# Side-chain swaps in a minibinder against a bacterial enoyl-CoA hydratase/isomerase

The target, a bacterial enoyl-CoA hydratase/isomerase or one domain of it, has the sequence: MSFETIILDKKDGIATITFNRPKVFNAYSEQMSQELKAAVADVGSDTSLRVLVLKGSGENFLAGADINMLNSWSKISAEQGWEKVKEILDHHFSPTSLEKIPLPVIAAVDGMAWGMGSEIALGCDFRICTTRASFAQPEINLGIITGGGASQRLPRIVGKAKAMEMILTGKPINAADACKWGLVNEVVEPEGLDAAVARLAKAIMGKSPLMVKWAKDCVNLVLDHDLLSGIDKELTQFAKTFATQDSKEGTAAFLEKRKANFTGA

The starting design, an 82-residue minibinder, has the sequence: SDPHRKLERVAENFVEVPELDLFVAQNAVERLIFRNSGDPEFVAQARRVIGLLRRVARARAAGDLAGARRVERELLAEARRN

A model of the two together, with the target as the first chain:
């Protein structure tokens, strides 16, 4: 596939989507929305892939949404009502697709992850950032609210009080505070970012692809279900593991004191 | 690494790259303010740059091309001051 605002690379079972508008700090546009939808769908249907990495080109992850896109929605709202804007947005890229894709997604964050950039990172399963990274939801400064899920995901990750502060003031947090509040898994120097991502990817790729997918699905149940309902769904999925080849291989290999050879079946 | 060079680059890109809008350019400068809050002279300079970005955006929105170019020169001069 050929894209204009992103780069999709596939190598050694790892897909990398790179936001590639560095002169505009990788601002999120209508075109990037459509290209991300296509790229994530491509990655999700490619059974040779084990991990998806999201990163920015240049010195930043993604600094926010394009204001011309926001202005066009204001005009559509004035002419056709806000309901039409909602209809258009339902066809945009959603960070929720990153939670639904059948492989783990790692955000590799250098520089700014602000606005939609923060929301894309929140949709990933992991966030590794550099010492020069910062996270913010600055939408309030424009007289709008978050539109990519931060009001729901951010408080689940950092707690309601910190999320309220970030969203209502637009105030950024640095890499150290992001780590302290549980927003990121690891902070590294900029030159160590690729290596840290590769170490995490390698650890995951040594596991059953099917069990990684099912375990991710189970963890994500916490987003939509009460505790007891989620536990019941987990138990059903757990029982299904005993009909797979990988579960039989894993237990046999352990008992025989050898390395398991997982196939994803 | 040098916040002055980064501030200059934001201003240059805002003048030269039509797709870089006010919101994103302002975010980039606000990040420089956040990372350099211990340097009040830089912070004051960066806030003046934000004001000039807004003036350029307003002139462009009004279709005042000559006014926009005058404010763009002020923007670049301010961003380049050290």
């Amino acid at each position: 596939m050929s894209f204009e605002t992103i780069i999709l690379d596939k190598k050694d079972g790892i897909a990398t989507i790179t936001f590639n508008r560095p002169k505009v700090f990788n601002a999120y546009s209508e075109q990037m929305s459509q290209e991300l939808k296509a790229a994530v769908a491509d990655v999700g249907s490619d059974t040779s892939l084990r991990v998806l990495v999201l990163k920015g080109s240049g010195e930043n992850f993604l600094a926010g949404a394009d204001i011309n896109m926001l202005n066009s929605w204001s005009k559509i709202s004035a002419e056709q009502g806000w309901e039409k804007v909602k209809e258009i947005l339902d066809h945009h890229f959603s960070p929720t697709s990153l939670e639904k894709i059948p492989l783990p997604v790692i955000a590799a964050v250098d520089g700014m992850a602000w606005g939609m950039g923060s929301e894309i990172a929140l949709g990933c399963d992991f966030r590794i950032c550099t010492t020069r990274a910062s996270f913010a939801q600055p939408e309030i400064n424009l007289g709008i609210i978050t539109g990519g899920g931060a009001s729901q995901r951010l408080p689940r990750i950092v707690g309601k009080a910190k999320a309220m502060e970030m969203i209502l003031t637009g105030k950024p947090i640095n890499a150290a505070d992001a780590c302290k509040w549980g927003l990121v898994n690891e902070v590294v120097e900029p030159e160590g970012l690729d290596a840290a991502v590769a170490r995490l990817a390698k650890a995951i790729m040594g596991k059953s692809p099917l069990m990684v997918k099912w375990a991710k699905d189970c963890v994500n149940l916490v987003l939509d279900h009460d505790l007891l309902s989620g536990i019941d769904k987990e138990l059903t999925q757990f029982a299904k593991t005993f009909a797979t080849q990988d579960s039989k291989e894993g237990t046999a290999a352990f008992l025989e004191k050898r390395k398991a050879n997982f196939t994803g079946a | 690494s040098d916040p002055h060079r980064k501030l200059e680059r934001v201003a240059e890109n805002f003048v030269e790259v039509p797709e870089l809008d006010l919101f994103v350019a302002q975010n980039a400068v606000e990040r420089l303010i956040f990372r350099n809050s211990g340097d009040p002279e830089f912070v004051a300079q960066a806030r003046r740059v934000i004001g000039l970005l807004r003036r350029v955006a307003r002139a462009r929105a009004a279709g005042d091309l000559a006014g926009a170019r005058r404010v763009e020169r002020e923007l670049l001069a301010e961003a380049r001051r050290n």

The site consists largely of target loops and strands. The binder's first helix and the loop after it gather around target Lys23, Val24 and Phe25. Its second helix runs from target Ile67, Pro138 and Leu142, past Met112 and Trp114, to Pro172, Ile173 and Asn174. All structures and changes in binding described here come from computation, and none has been measured.

## 1. F23Y/A28L/F34L

Three hydrophobic residues of the binder's second helix change together. Phe23 lies against target Ile67, Pro138 and Leu142, Ala28 against target Phe25, and Phe34 against target Ser134 and Pro172 to Asn174. The modelled interface deteriorates, leaving the starting design as the running best. The variant cannot be placed reliably on the target. Added bulk at position 23 or 28 may crowd the site, but no single swap can be blamed.

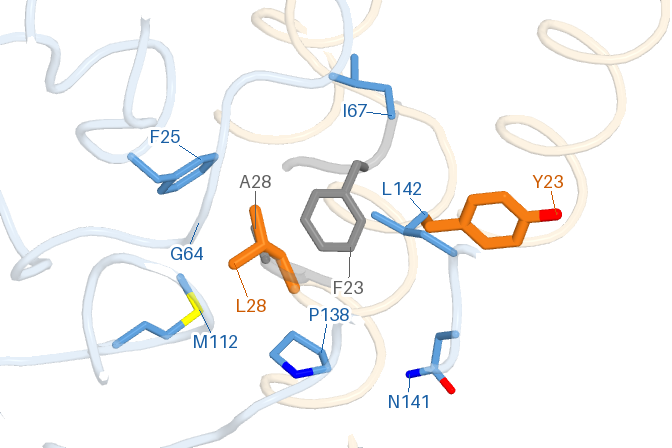
F23Y and A28L near target Phe25, Ile67 and Leu142, with old side chains gray, new ones orange and target residues blue. These views use one predicted model apiece and draw its polar contacts as dashes; the text counts only contacts that most of the models share.

## 2. D21M/F23Y

Binder Asp21, in the loop, touches target Ile67 and hydrogen-bonds to its backbone, while sitting near the like charge of target Asp66. It becomes methionine, and binder Phe23 again becomes tyrosine. Computed binding goes down, and the binder's position is uncertain. Any relief of repulsion is perhaps outweighed by the loss of a polar side chain or by the added tyrosine hydroxyl.

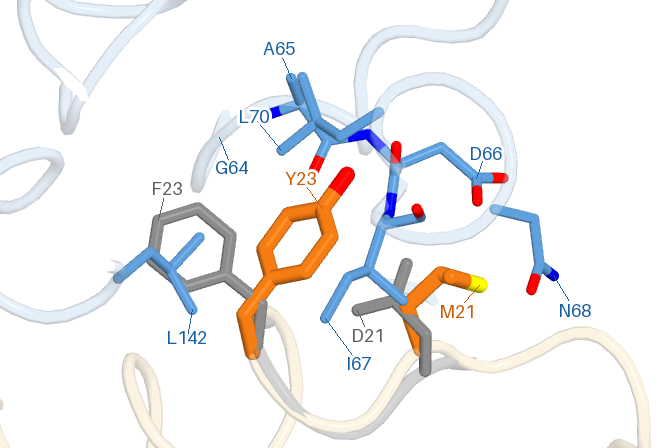
D21M and F23Y, laid onto the earlier design's pose, near target Asp66, Ile67 and Leu142.

## 3. E30G

This swap removes the side chain of binder Glu30, which rests on target Trp114. The result is a poorer modelled interface, with no dependable arrangement of the two chains. Glycine offers the indole ring little surface and tends to destabilize helices, and either effect could account for the loss.

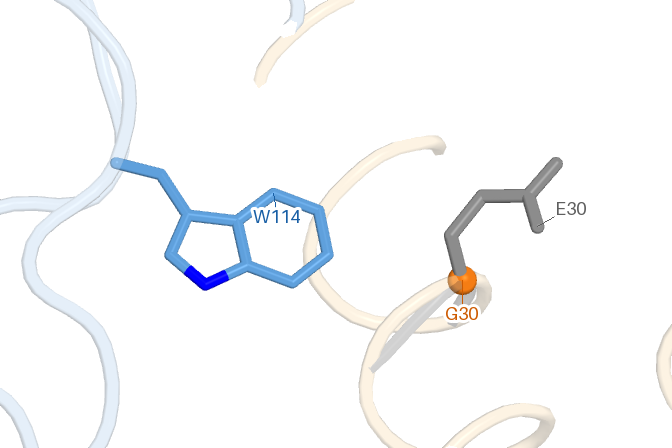
E30G, laid onto the earlier design's pose, beside target Trp114.

## 4. E19Q/L20G/D21E

In the binder's loop, Glu19 only grazes target Arg21, Val24 and Asp66, Leu20 covers target Val24 and Phe25, and Asp21 meets target Ile67. With all three replaced, computed binding falls. The new contacts are unresolved. Losing the leucine's hydrophobic surface is a plausible cause, and glutamate keeps a negative charge at position 21, but the effects cannot be separated.

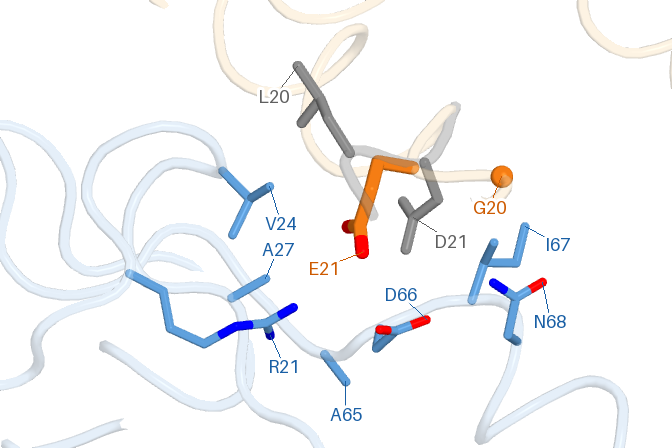
L20G and D21E, laid onto the earlier design's pose, near target Val24, Asp66 and Ile67.

## 5. V10H/F23Y

Binder Val10, on the first helix, contacts target Phe25. It becomes histidine, alongside tyrosine in place of binder Phe23 near target Leu142. The modelled interface deteriorates, and no clear binding mode emerges. A polar imidazole may suit target Phe25 less well than valine does. F23Y has now appeared in three poorer variants, though always in company.

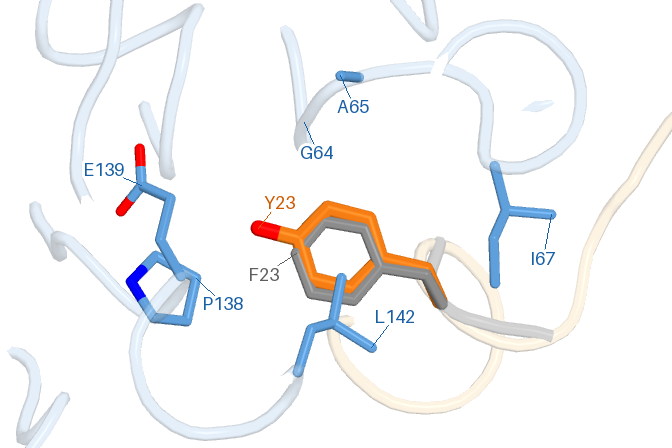
F23Y among target Ile67, Pro138 and Leu142.

## 6. E30R/F34L

The charge of binder Glu30, next to target Trp114, is reversed, and binder Phe34 gives up its ring beside target Pro172. Computed binding goes down. Without a trustworthy model of the complex, the contacts cannot say whether the charge or the lost ring is responsible.

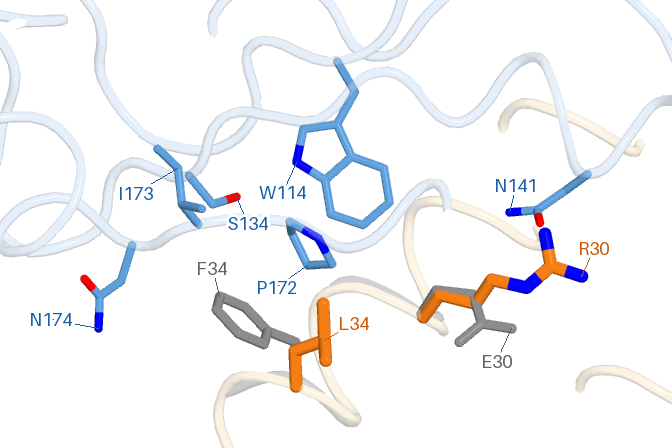
E30R and F34L, laid onto the earlier design's pose, near target Trp114, Pro172 and Asn174.

## 7. R31P

Binder Arg31 lies across target Gly111, Met112 and Trp114 and hydrogen-bonds to the backbone of target Arg132. With proline in its place, computed binding is about the same, and the swap is not carried forward. The variant's placement is uncertain. Since proline usually disrupts a helix, removing the long, charged side chain may bring a benefit that offsets this cost.

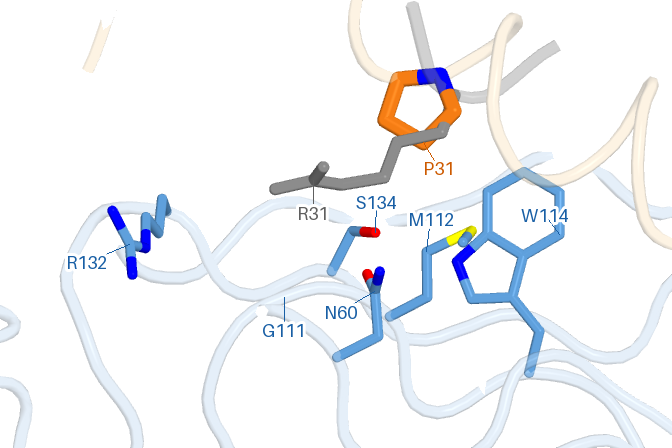
R31P near target Met112, Trp114 and Arg132.

## 8. L20V/D39N

Binder Leu20, against target Val24 and Phe25, is shortened to valine, while binder Asp39, a loop residue with no lasting target contact, loses its charge. The modelled interface worsens, and its geometry is poorly defined. Valine may not reach the surface that leucine covers, although an indirect effect of D39N remains possible.

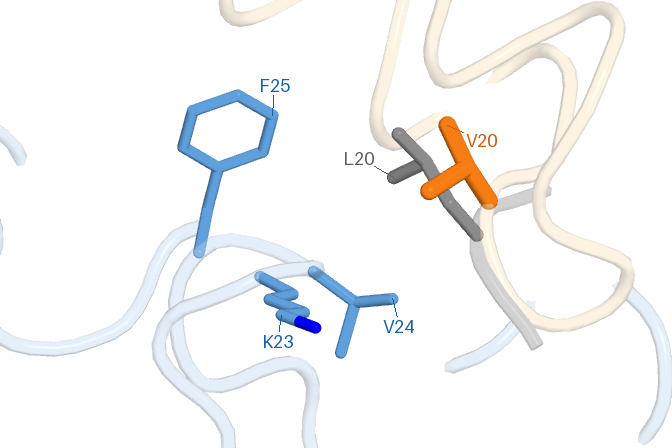
L20V beside target Lys23, Val24 and Phe25.

## 9. R31K

Lysine replaces binder Arg31, keeping a positive charge beside target Met112 and Trp114. Computed binding drops, and no contacts can be assigned with confidence. Lysine may keep the drawbacks of a long, charged residue while lacking the flat guanidinium group that lets arginine stack and hydrogen-bond.

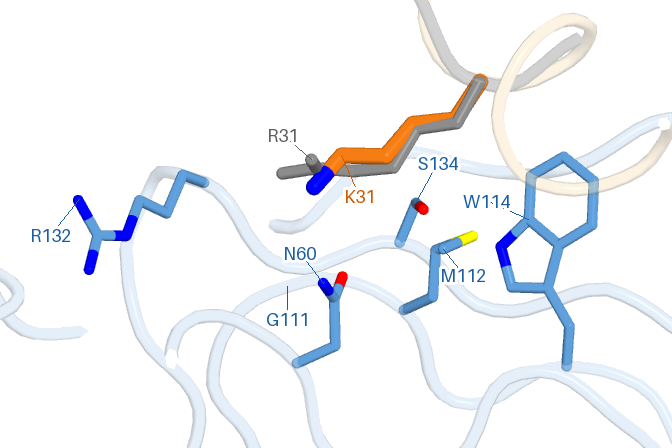
R31K near target Met112, Trp114 and Arg132.

## 10. V17P

Binder Val17, in the loop, leans on target Lys23. Exchanging it for proline makes the modelled interface deteriorate. The binder finds no well-defined position, possibly because proline restricts the backbone of a loop that also presents binder Leu20 and Asp21.

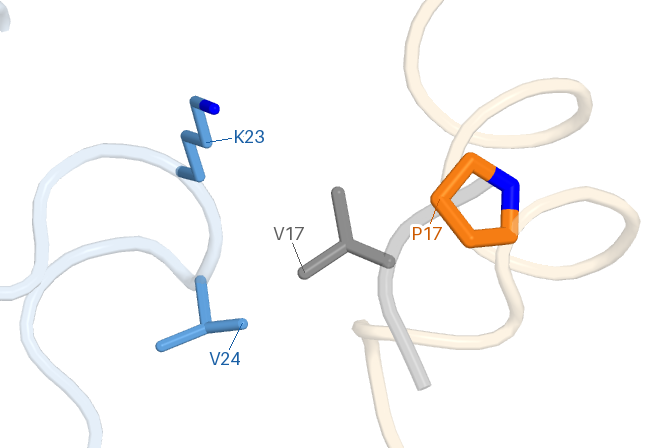
V17P beside target Lys23 and Val24.

## 11. K6H/N27V/R35Y

Binder Lys6 forms a salt bridge with target Glu59, binder Asn27 hydrogen-bonds to the backbone of target Ala63 and touches Trp114, and binder Arg35 lies along target Arg132. Replacing all three lowers computed binding, so the starting design is still the running best. The new arrangement is unclear. Valine has no side-chain hydrogen-bonding group and histidine is mostly uncharged, which makes lost polar contacts a likely contributor.

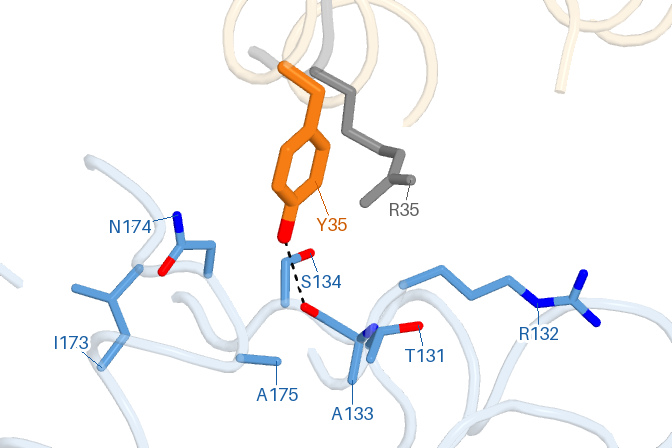
R35Y near target Arg132, Ser134 and Asn174.

## 12. R31G/F34H

Binder Arg31, over target Met112 and Trp114, becomes glycine, and binder Phe34, against target Ser134 and Pro172 to Asn174, becomes histidine. The modelled interface improves greatly, and this variant becomes the running best.

Binder Gly31 only brushes target Met112 and Trp114. Binder His34 loses target Ser134 but stays against Pro172, Ile173 and Asn174, adding a hydrogen bond to the Asn174 backbone. Histidine keeps a flat ring while supplying a polar group, and removing arginine may let the helix settle more comfortably, as the proline result suggests. Neither swap is tested alone, so their shares are unknown.

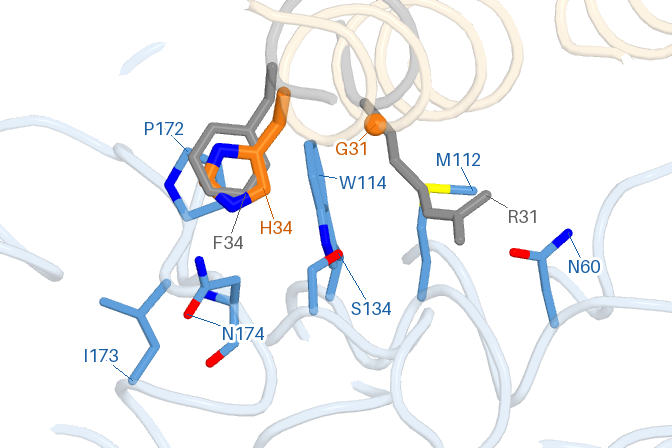
R31G and F34H near target Met112, Trp114, Pro172 and Asn174.

## 13. R9E/D21S/G31S

In the running best, binder Arg9 forms a salt bridge from the first helix to target Glu59, binder Asp21 still sits near target Asp66, and binder Gly31 makes little contact. With these three swapped, computed binding goes up, and all are carried forward.

Binder Glu9 has no stable partner. Binder Ser21 still touches target Ile67, without the backbone hydrogen bond or the like-charge pairing. Binder Ser31 fits against target Met112 and Trp114. Elsewhere, binder Ala28 gains contact with target Met112, and binder Phe23 loses target Ile67. Reduced repulsion and closer packing plausibly outweigh the lost polar contacts.

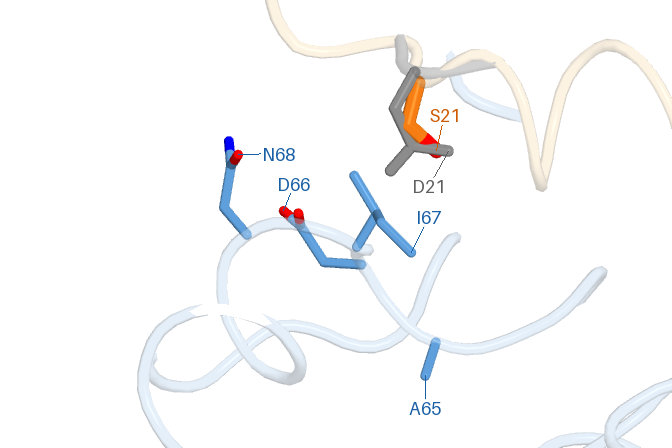
D21S beside target Asp66 and Ile67.

## 14. F23S

Binder Phe23, now touching target Pro138 and Leu142, is reduced to serine. The modelled interface improves, and the swap is kept. Binder Ser23 hydrogen-bonds to the backbone of target Ala65, regains Ile67 and keeps Leu142, though it does not reach Pro138. Binder His34 loses its packing against target Asn174 but retains the hydrogen bond. Despite its hydrophobic neighbours, position 23 appears to suit a small polar group that can engage the target backbone.

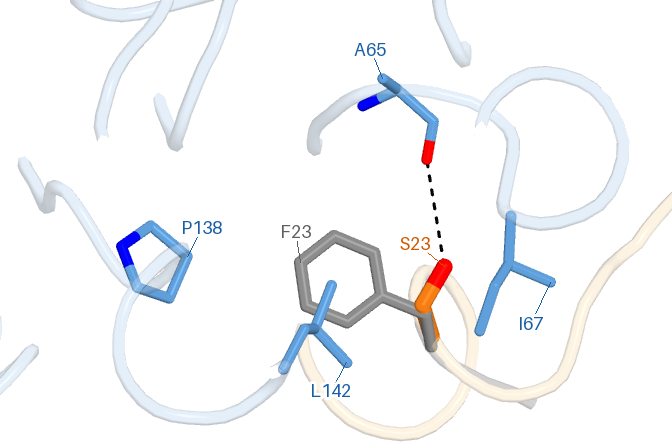
F23S among target Ala65, Ile67, Pro138 and Leu142.

## The final design and the target's preferences

Variant 14 is the best overall, with computed binding far above that of the start. It carries R9E/D21S/F23S/R31S/F34H and has the sequence: SDPHRKLEEVAENFVEVPELSLSVAQNAVESLIHRNSGDPEFVAQARRVIGLLRRVARARAAGDLAGARRVERELLAEARRN

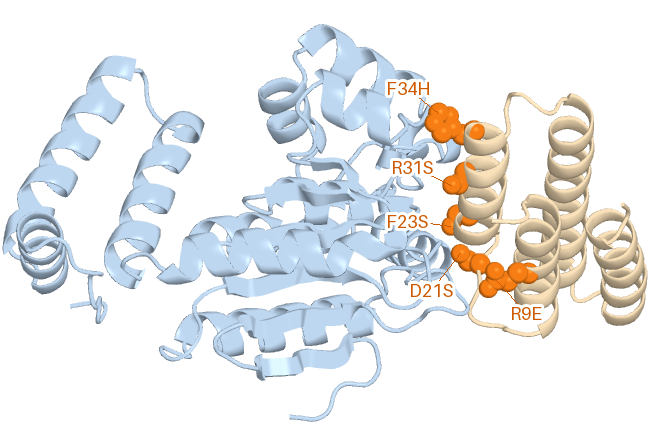
The final complex, with the target pale blue, the binder pale orange and side chains that differ from the start as orange spheres.

The predictions favor keeping the binder's hydrophobic Val10, Leu20, Val24 and Ala28 around target Phe25, with binder Val17 against target Lys23 and binder Glu30 against target Trp114. Polar links also persist from binder Lys6 to target Glu59, and from binder Asn13 and Asn27 to the target backbone, although none is tested alone. As single swaps, proline at binder position 17, glycine at 30 and lysine at 31 are disfavored. Tyrosine at 23, leucine at 34 and shorter residues at 20 are suspect, but only from combined swaps.

Elsewhere, the predictions favor compact polar side chains on the binder: an uncharged residue at 21 beside target Asp66, a small one at 31 against target Met112 and Trp114, and a hydrogen-bonding ring at 34 beside target Asn174. The most direct evidence is for serine at 23, whose hydroxyl is modelled reaching the backbone of target Ala65.